User: Which surface of bacterial 8-oxo-dGTP diphosphatase does this antibody Fv cover?

Target: MEKFAIPCVAAIIEKIINNEKYILIQTRQKENGAETNGMLEVPAGKIREYENIFEALRREVREETGLTITKILGEDKKISNLIKGNEVISYTPYCITQNLSGAYSIILNTFLCEAEGELLTETNESQNIHWIKIEELKKILKNNPEKIFLLHINALQKYLGI

Starting antibody: VH: QVQLVQSGAEVKKPGASVKVSCKGSGYTFIFKLIHWVRQAPGQRLEWIGEIGPDEGDTKYNQKFKGRVTLTVDISASTAYMELSSLRSEDTAVYYCARVGSILTLELDIWGQGTLVTVSS VL: DVVMTQSPLSLPVTPGEPASISCRSSQSLLENYSPPRLNWYLQKPGQSPQLLIYGADYRESGVPDRFSGSGSGTDFTLKISRVEAEDVGVYYCMQIRHDPYTFGQGTKVEIK

The two are predicted to dock like this:
Amino acid sequence: MEKFAIPCVAAIIEKIINNEKYILIQTRQKENGAETNGMLEVPAGKIREYENIFEALRREVREETGLTITKILGEDKKISNLIKGNEVISYTPYCITQNLSGAYSIILNTFLCEAEGELLTETNESQNIHWIKIEELKKILKNNPEKIFLLHINALQKYLGI
Amino acid sequence: QVQLVQSGAEVKKPGASVKVSCKGSGYTFIFKLIHWVRQAPGQRLEWIGEIGPDEGDTKYNQKFKGRVTLTVDISASTAYMELSSLRSEDTAVYYCARVGSILTLELDIWGQGTLVTVSS
Amino acid sequence: DVVMTQSPLSLPVTPGEPASISCRSSQSLLENYSPPRLNWYLQKPGQSPQLLIYGADYRESGVPDRFSGSGSGTDFTLKISRVEAEDVGVYYCMQIRHDPYTFGQGTKVEIK
């Protein structure tokens, strides 16, 4: 029985506070993720069968954080066609990350986003949802990259220019 | 139906101050940065500064430092620009504009402009 | 300050013909892997500026598809595939990468 990689989305959600750039980050807490629990991550989740990837991203961000996405960079450049009764979209995420080893095989589509609303104080899958200054996140990635969930490191390094 | 509506034209003497208002409607005011830009007759657009309505944090073009003050009244969904020690070269149309997205920093909605004339 | 230089400054066009406007920045407008920090505005006679293009090549909602932007780094172009009478006015590029934010001189497009 052939197994396949799991398609996922992740959101780098920007906010400006006092002329400083922040992104939304959370502490990972999964029931069967003991080795990765306590690591820092961005909001992320699986794409459902036939679910539009941008709607998957909106759903996951709303469910994990309580925020409503108001902009996804690159969404307005997507190509949509109805071909022989089938809807097809083509798009470019900010970054695509694939792990080549580990407990789960994932294709992670990361997008830059803007969102509005009030943060949830609690979720079953994450804790300590908060805004982190990008300069602080740079220090973590440079000095203690092991604190960041592995699937987000490459996209965050790209985003931060390190 | 997103719009920015500015206060009316003003005539001032050199040395006076002017305060221009910019009222936002059709969107959540505190989530969008407001920029101020001016255009003297026959000249290019010139950036004055920006204000984040939520925290009231400001950034100013150094050219105007000491003479310009940007403020907001969140309850009135209104931004203000005050320019002091007016000179004849400050005669211009003054615009407010909002940032549509912090991802791209575009000024997607502009006010109608406020003519400020400085003459003796 | 970053100097934005537009060319040409005056562009008389015949309706139905293409038009092209150049904008050069004295410094790079790239910010990591984000779109370039360059926007295009049209100011029609007697009106406020209106956004046409952001991030160098993203067309604002409601802007006709005859308008397109391109470029990266320091060299940017706005194209109008077929000029219409309503396209007259002054076109400005604006950089938002470096403080203070600055505009080009403007390109006046008019029907000849």

Expert: It covers strands carrying target Glu14 to Ile16 and Leu112 to Glu116, neighbouring loops, and a helical patch at Asp76 and Lys77. Numbering is sequential along each chain, not by an antibody scheme. However plausible, all structures and binding effects here are computed, not measured.

User: Heavy-chain Thr104 grazes target Leu73. Is predicted binding stronger or weaker with p.Thr104Glu?

Expert: Much weaker, and the variant has no reliable bound pose. A charged carboxylate may be costly beside that nonpolar leucine.

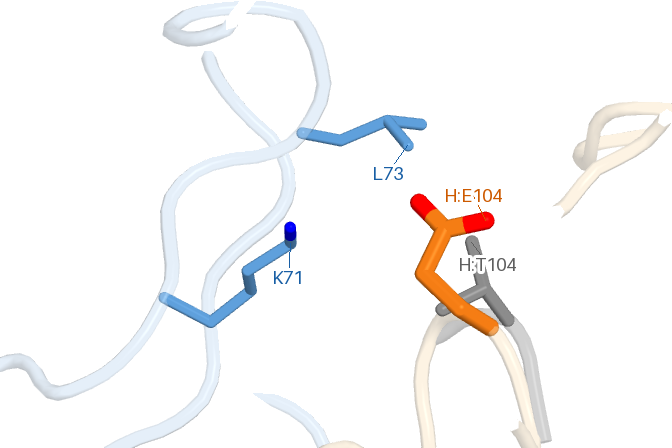
Heavy-chain p.Thr104Glu is shown with the old side chain gray, the new one orange, and target Lys71 and Leu73 blue. Throughout, dashed lines are the polar contacts of just the one model drawn; the text follows the consensus of the predictions, so the two can differ.

User: Heavy-chain Phe31 rests against target Glu116. Is p.Phe31Lys expected to keep, gain or lose binding?

Expert: It is likely to lose a great deal, and its placement is uncertain. Although lysine could pair with glutamate, the ring's broad packing surface probably matters more.

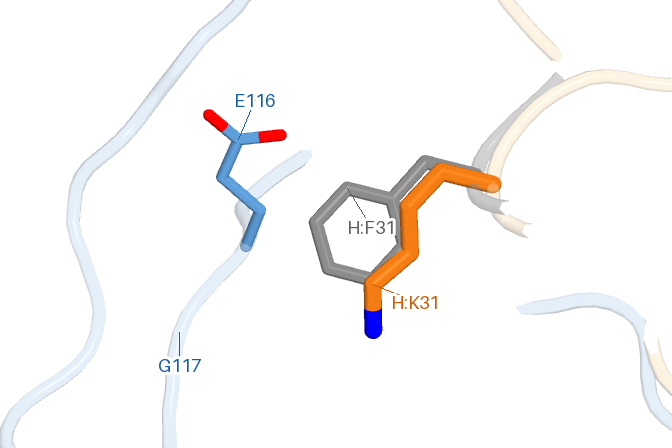
Heavy-chain p.Phe31Lys appears with target Glu116 and Gly117.

User: Heavy-chain Ile102 sits against target Glu14, Lys15, Ile16 and Glu114, with a backbone hydrogen bond to Glu114. Does p.Ile102His improve predicted binding, or is it a liability?

Expert: It's a severe liability, leaving no dependable pose. A flat, polar imidazole probably fits these strands less well than branched, nonpolar isoleucine.

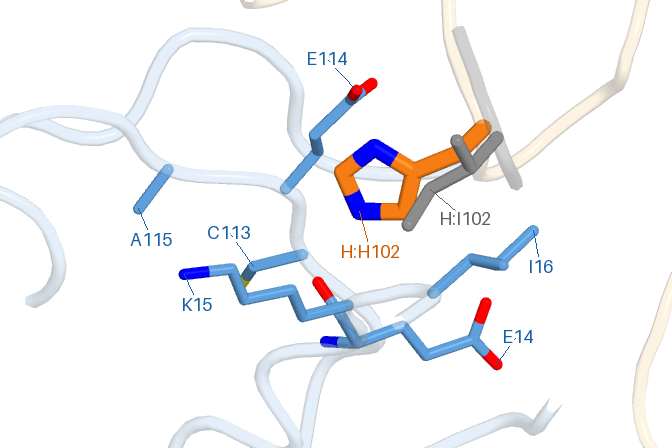
Heavy-chain p.Ile102His is laid onto the earlier design's pose, near target Glu14, Lys15, Ile16 and Glu114.

User: Heavy-chain p.Phe31Lys/p.Thr58Ala replaces both the ring against target Glu116 and a threonine whose backbone bonds to target Asn19. Is that a predicted gain in affinity?

Expert: No, it reduces predicted affinity, and no clear pose emerges. The loss is smaller than with p.Phe31Lys alone, which the contacts don't explain.

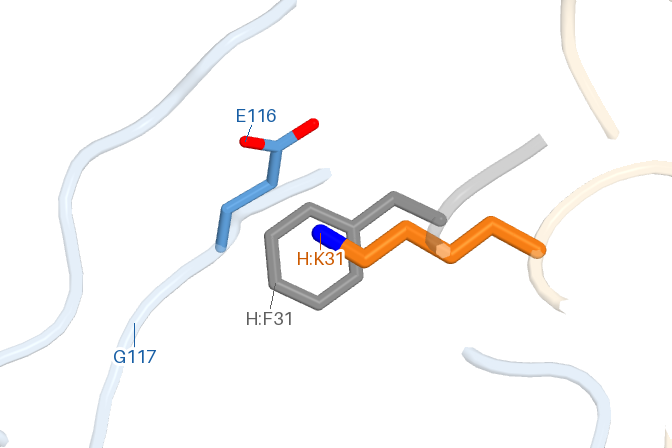
Heavy-chain p.Phe31Lys, one of the paired changes, is drawn with target Glu116 and Gly117.

User: Heavy-chain Leu103 nestles among target Glu14, Lys71, Leu73, Leu112, Cys113 and Glu114. Would p.Leu103Lys be worth keeping?

Expert: No, modelled binding declines sharply, without a trustworthy pose. Despite the nearby glutamates, burying a charge in this partly nonpolar site is probably expensive.

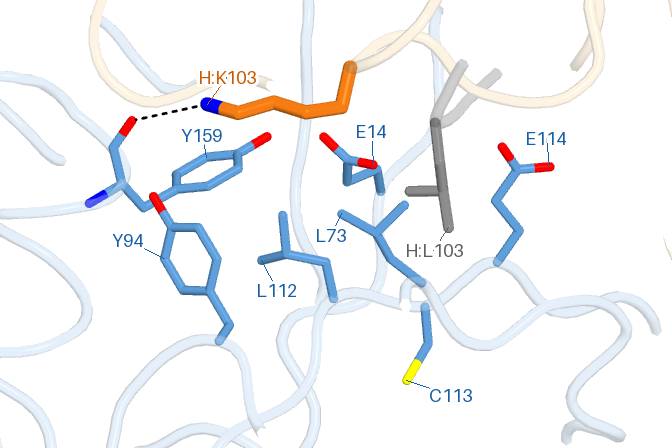
Heavy-chain p.Leu103Lys is shown among target Glu14, Leu73, Leu112, Cys113 and Glu114.

User: Heavy-chain Gly52 makes no lasting target contact. Is predicted binding stronger or weaker with p.Gly52Asn?

Expert: Much stronger, so this becomes the parent sequence. Asn52 only brushes target Ile16, but heavy-chain Glu55 now meets target Ile17 and bonds to the Asn18 backbone, while heavy-chain Asp57 loses its packing against target Asn19. Asparagine may settle this loop, CDR-H2, into a more suitable shape.

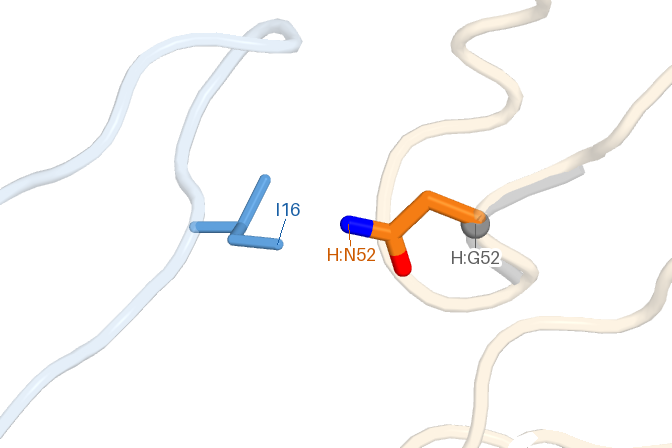
Heavy-chain p.Gly52Asn appears beside target Ile16.

User: Heavy-chain Leu103 now contacts target Glu14, Lys71 and Leu112 to Glu114, while light-chain Tyr58 contacts target Leu73 and Lys77. Should heavy-chain p.Leu103Ile/light-chain p.Tyr58Phe keep, gain or lose binding?

Expert: It is expected to lose heavily. Phe58 keeps both contacts, whereas Ile103 gains Leu73 but gives up Glu14, Lys71 and Glu114. Isoleucine's earlier branching may shorten its reach, though this trial cannot separate the two changes.

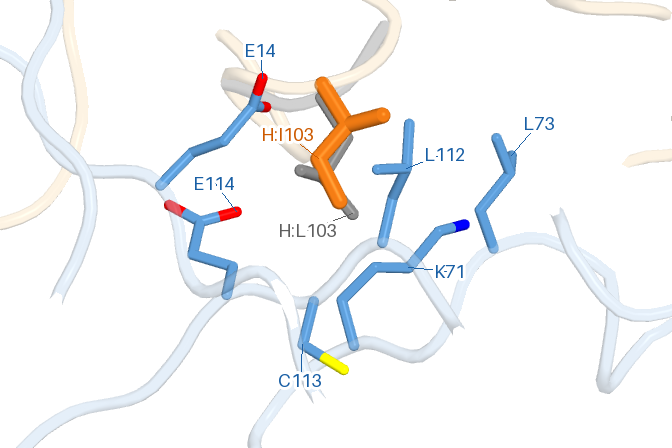
Heavy-chain p.Leu103Ile is drawn with target Glu14, Lys71, Leu73 and Leu112 to Glu114.

User: Light-chain Asp57 forms a salt bridge with target Lys77. Does p.Asp57Tyr improve computed binding, or is it a liability?

Expert: It's a major liability, with no settled pose. Losing the charge pair is a likely cause, and the added bulk may contribute.

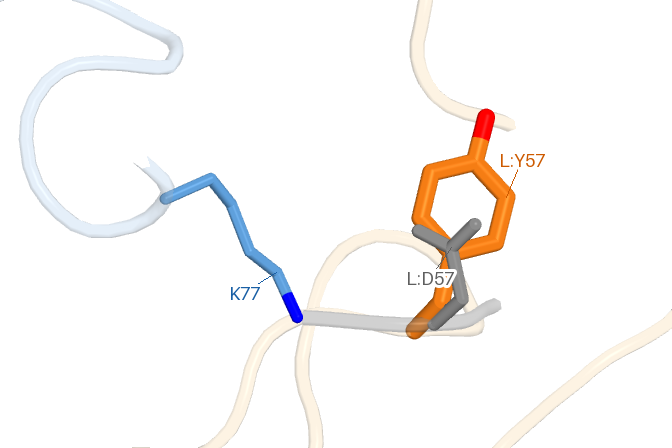
Light-chain p.Asp57Tyr appears beside target Lys77.

User: Light-chain p.Asn32Val/p.Asp57Gln alters that same aspartate and an asparagine lying against target Leu160 and Gly161. Is this a gain-of-affinity pair?

Expert: No, predicted affinity falls steeply and the binding geometry is unresolved. That fits a need for negative charge opposite Lys77, but the valine could also be responsible.

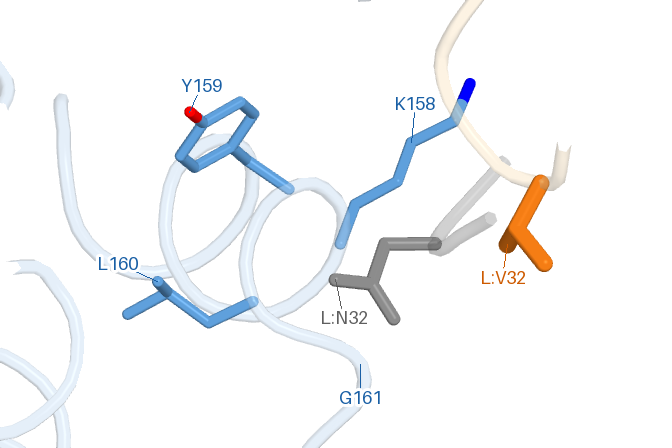
Light-chain p.Asn32Val is shown with target Lys158 to Gly161.

User: Light-chain Ser34 lightly touches target Leu112. Would p.Ser34Tyr be worth keeping?

Expert: Yes, predicted binding improves, and the change joins the parent sequence. Tyr34 lies against target Glu14 and hydrogen-bonds to both Glu14 and Lys21, suggesting that the ring carries its hydroxyl to partners serine cannot reach.

Elsewhere, heavy-chain Asp54 gains a salt bridge with target Lys15, and light-chain Arg37 no longer sits close to the like-charged Lys21. Heavy-chain Glu55 loses its bond to target Asn18.

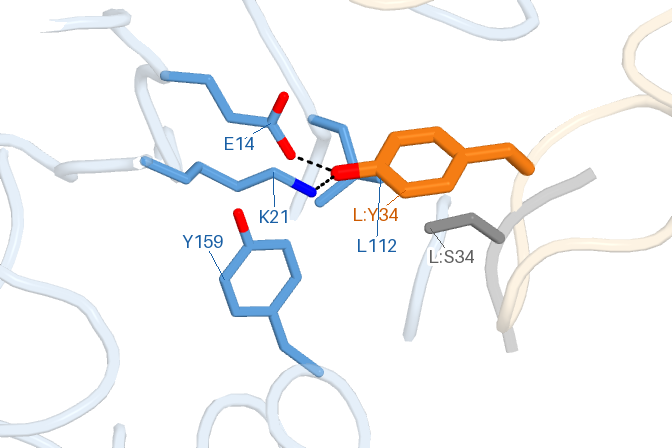
Light-chain p.Ser34Tyr is drawn with target Glu14, Lys21, Leu112 and Tyr159.

User: With light-chain Tyr34 bonded to target Glu14 and Lys21, does p.Tyr34Gly make predicted binding stronger or weaker?

Expert: Much weaker. Glycine merely skims target Leu112, light-chain Arg37 is again near target Lys21, and the salt bridge to target Lys15 disappears. Removing the side chain probably costs both its own bonds and support for the surrounding interface.

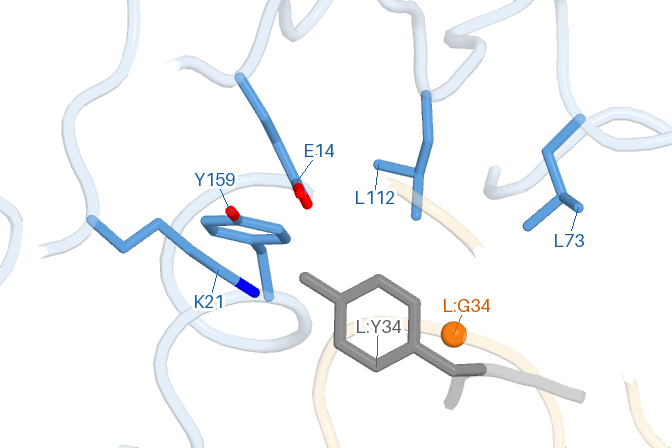
Light-chain p.Tyr34Gly appears with target Glu14, Lys21 and Leu112.

User: Light-chain p.Tyr34Asp swaps the same partner of target Glu14 and Lys21 for an acid. Is it expected to keep, gain or lose binding?

Expert: It is likely to lose binding. Asp34 makes only glancing contact with target Tyr94 and Leu112, and the Lys15 salt bridge goes again. Aspartate seems too short to replace tyrosine's bonds, and Glu14 may repel it.

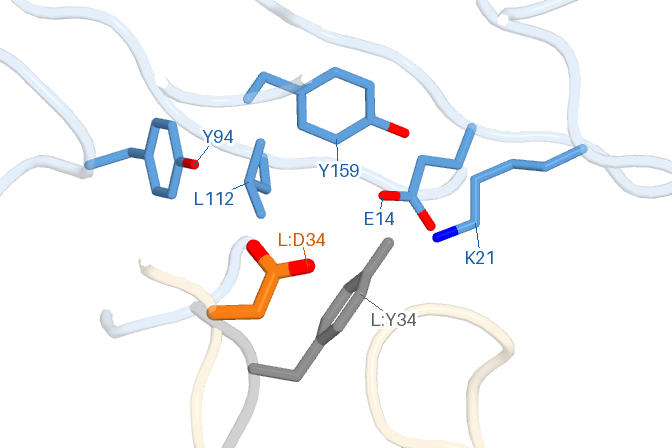
Light-chain p.Tyr34Asp is shown with target Glu14, Lys21, Tyr94 and Leu112.

User: Heavy-chain Glu55 now grazes target Ile17 and Asn18, while light-chain Tyr33 leans on target Tyr94 and Lys158. Does heavy-chain p.Glu55Tyr/light-chain p.Tyr33His improve binding, or is it a liability?

Expert: It improves predicted binding, and both changes enter the parent sequence. Tyr55 lies against target Lys15 and Ile17, and His33 against target Tyr94, Leu112 and Tyr159. Better packing at either site could explain the gain, so neither change earns sole credit.

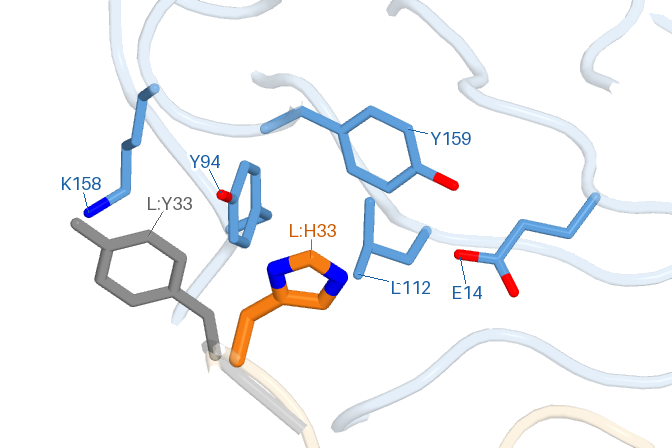
Light-chain p.Tyr33His is drawn with target Tyr94, Leu112, Lys158 and Tyr159.

User: Light-chain Tyr34 still bonds to target Glu14 and Lys21. Is p.Tyr34Leu a gain-of-affinity change?

Expert: No, it reduces predicted affinity. Leucine settles against target Leu112 without either hydrogen bond, and light-chain His33 loses its packing with target Leu112 and Tyr159. Nonpolar bulk apparently replaces only part of what tyrosine supplies.

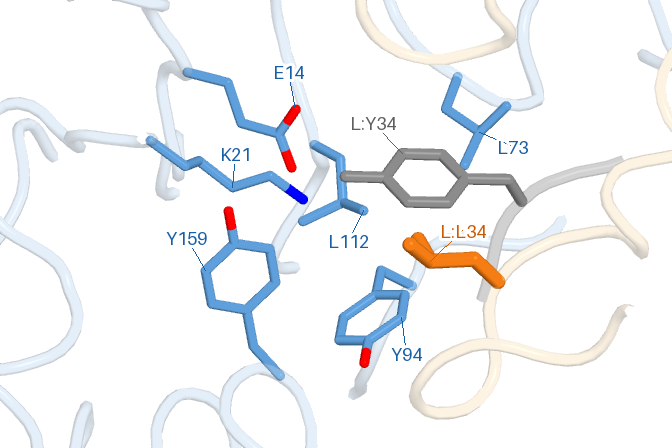
Light-chain p.Tyr34Leu appears with target Glu14, Lys21, Leu112 and Tyr159.

User: Would light-chain p.Tyr34Lys, replacing that link to target Glu14 and Lys21 with a positive side chain, be worth keeping?

Expert: No, computed binding declines greatly. Lys34 forms a salt bridge with Glu14 and contacts target Leu112 and Tyr159, but it sits near the positive Lys21, and the bridge to target Lys15 is lost. Tyrosine's neutral hydroxyl probably suits these mixed charges better because it can bond to both.

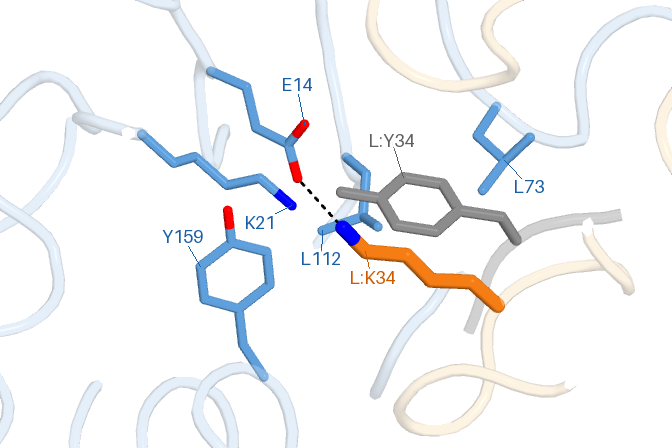
Light-chain p.Tyr34Lys is shown with target Glu14, Lys21, Leu112 and Tyr159.

User: Which design ranks highest overall?

Expert: The one carrying heavy-chain p.Gly52Asn/p.Glu55Tyr and light-chain p.Tyr33His/p.Ser34Tyr. Its predicted binding is far better than the starting antibody's, and its interface is modelled with confidence.

Its sequence: VH: QVQLVQSGAEVKKPGASVKVSCKGSGYTFIFKLIHWVRQAPGQRLEWIGEINPDYGDTKYNQKFKGRVTLTVDISASTAYMELSSLRSEDTAVYYCARVGSILTLELDIWGQGTLVTVSS VL: DVVMTQSPLSLPVTPGEPASISCRSSQSLLENHYPPRLNWYLQKPGQSPQLLIYGADYRESGVPDRFSGSGSGTDFTLKISRVEAEDVGVYYCMQIRHDPYTFGQGTKVEIK

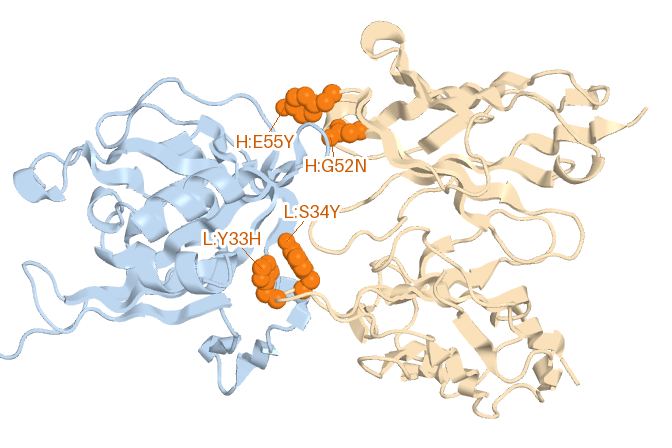
The whole final complex shows the target in pale blue and the antibody in pale orange, with side chains that differ from the start as orange spheres.

User: What does this target want from a binder?

Expert: The predictions favor a nonpolar centre, with heavy-chain Ile102 and Leu103 against the strands bearing target Glu14 and Glu114, and aromatic heavy-chain Phe31 against target Glu116.

Around it, they favor well-matched polar groups: light-chain Tyr34 reaching target Glu14 and Lys21, acidic light-chain Asp57 opposite target Lys77, and heavy-chain Asn52, which bonds to the target Ile16 backbone in the final model. The rings of heavy-chain Tyr55 and light-chain His33 are supported only as a pair.

They argue against lysine at heavy-chain 31 or 103, histidine at heavy-chain 102, glutamate at heavy-chain 104, and giving up the acid at light-chain 57. At light-chain 34, the small, charged and purely nonpolar side chains tried all rank below tyrosine, which offers both packing and hydrogen bonds.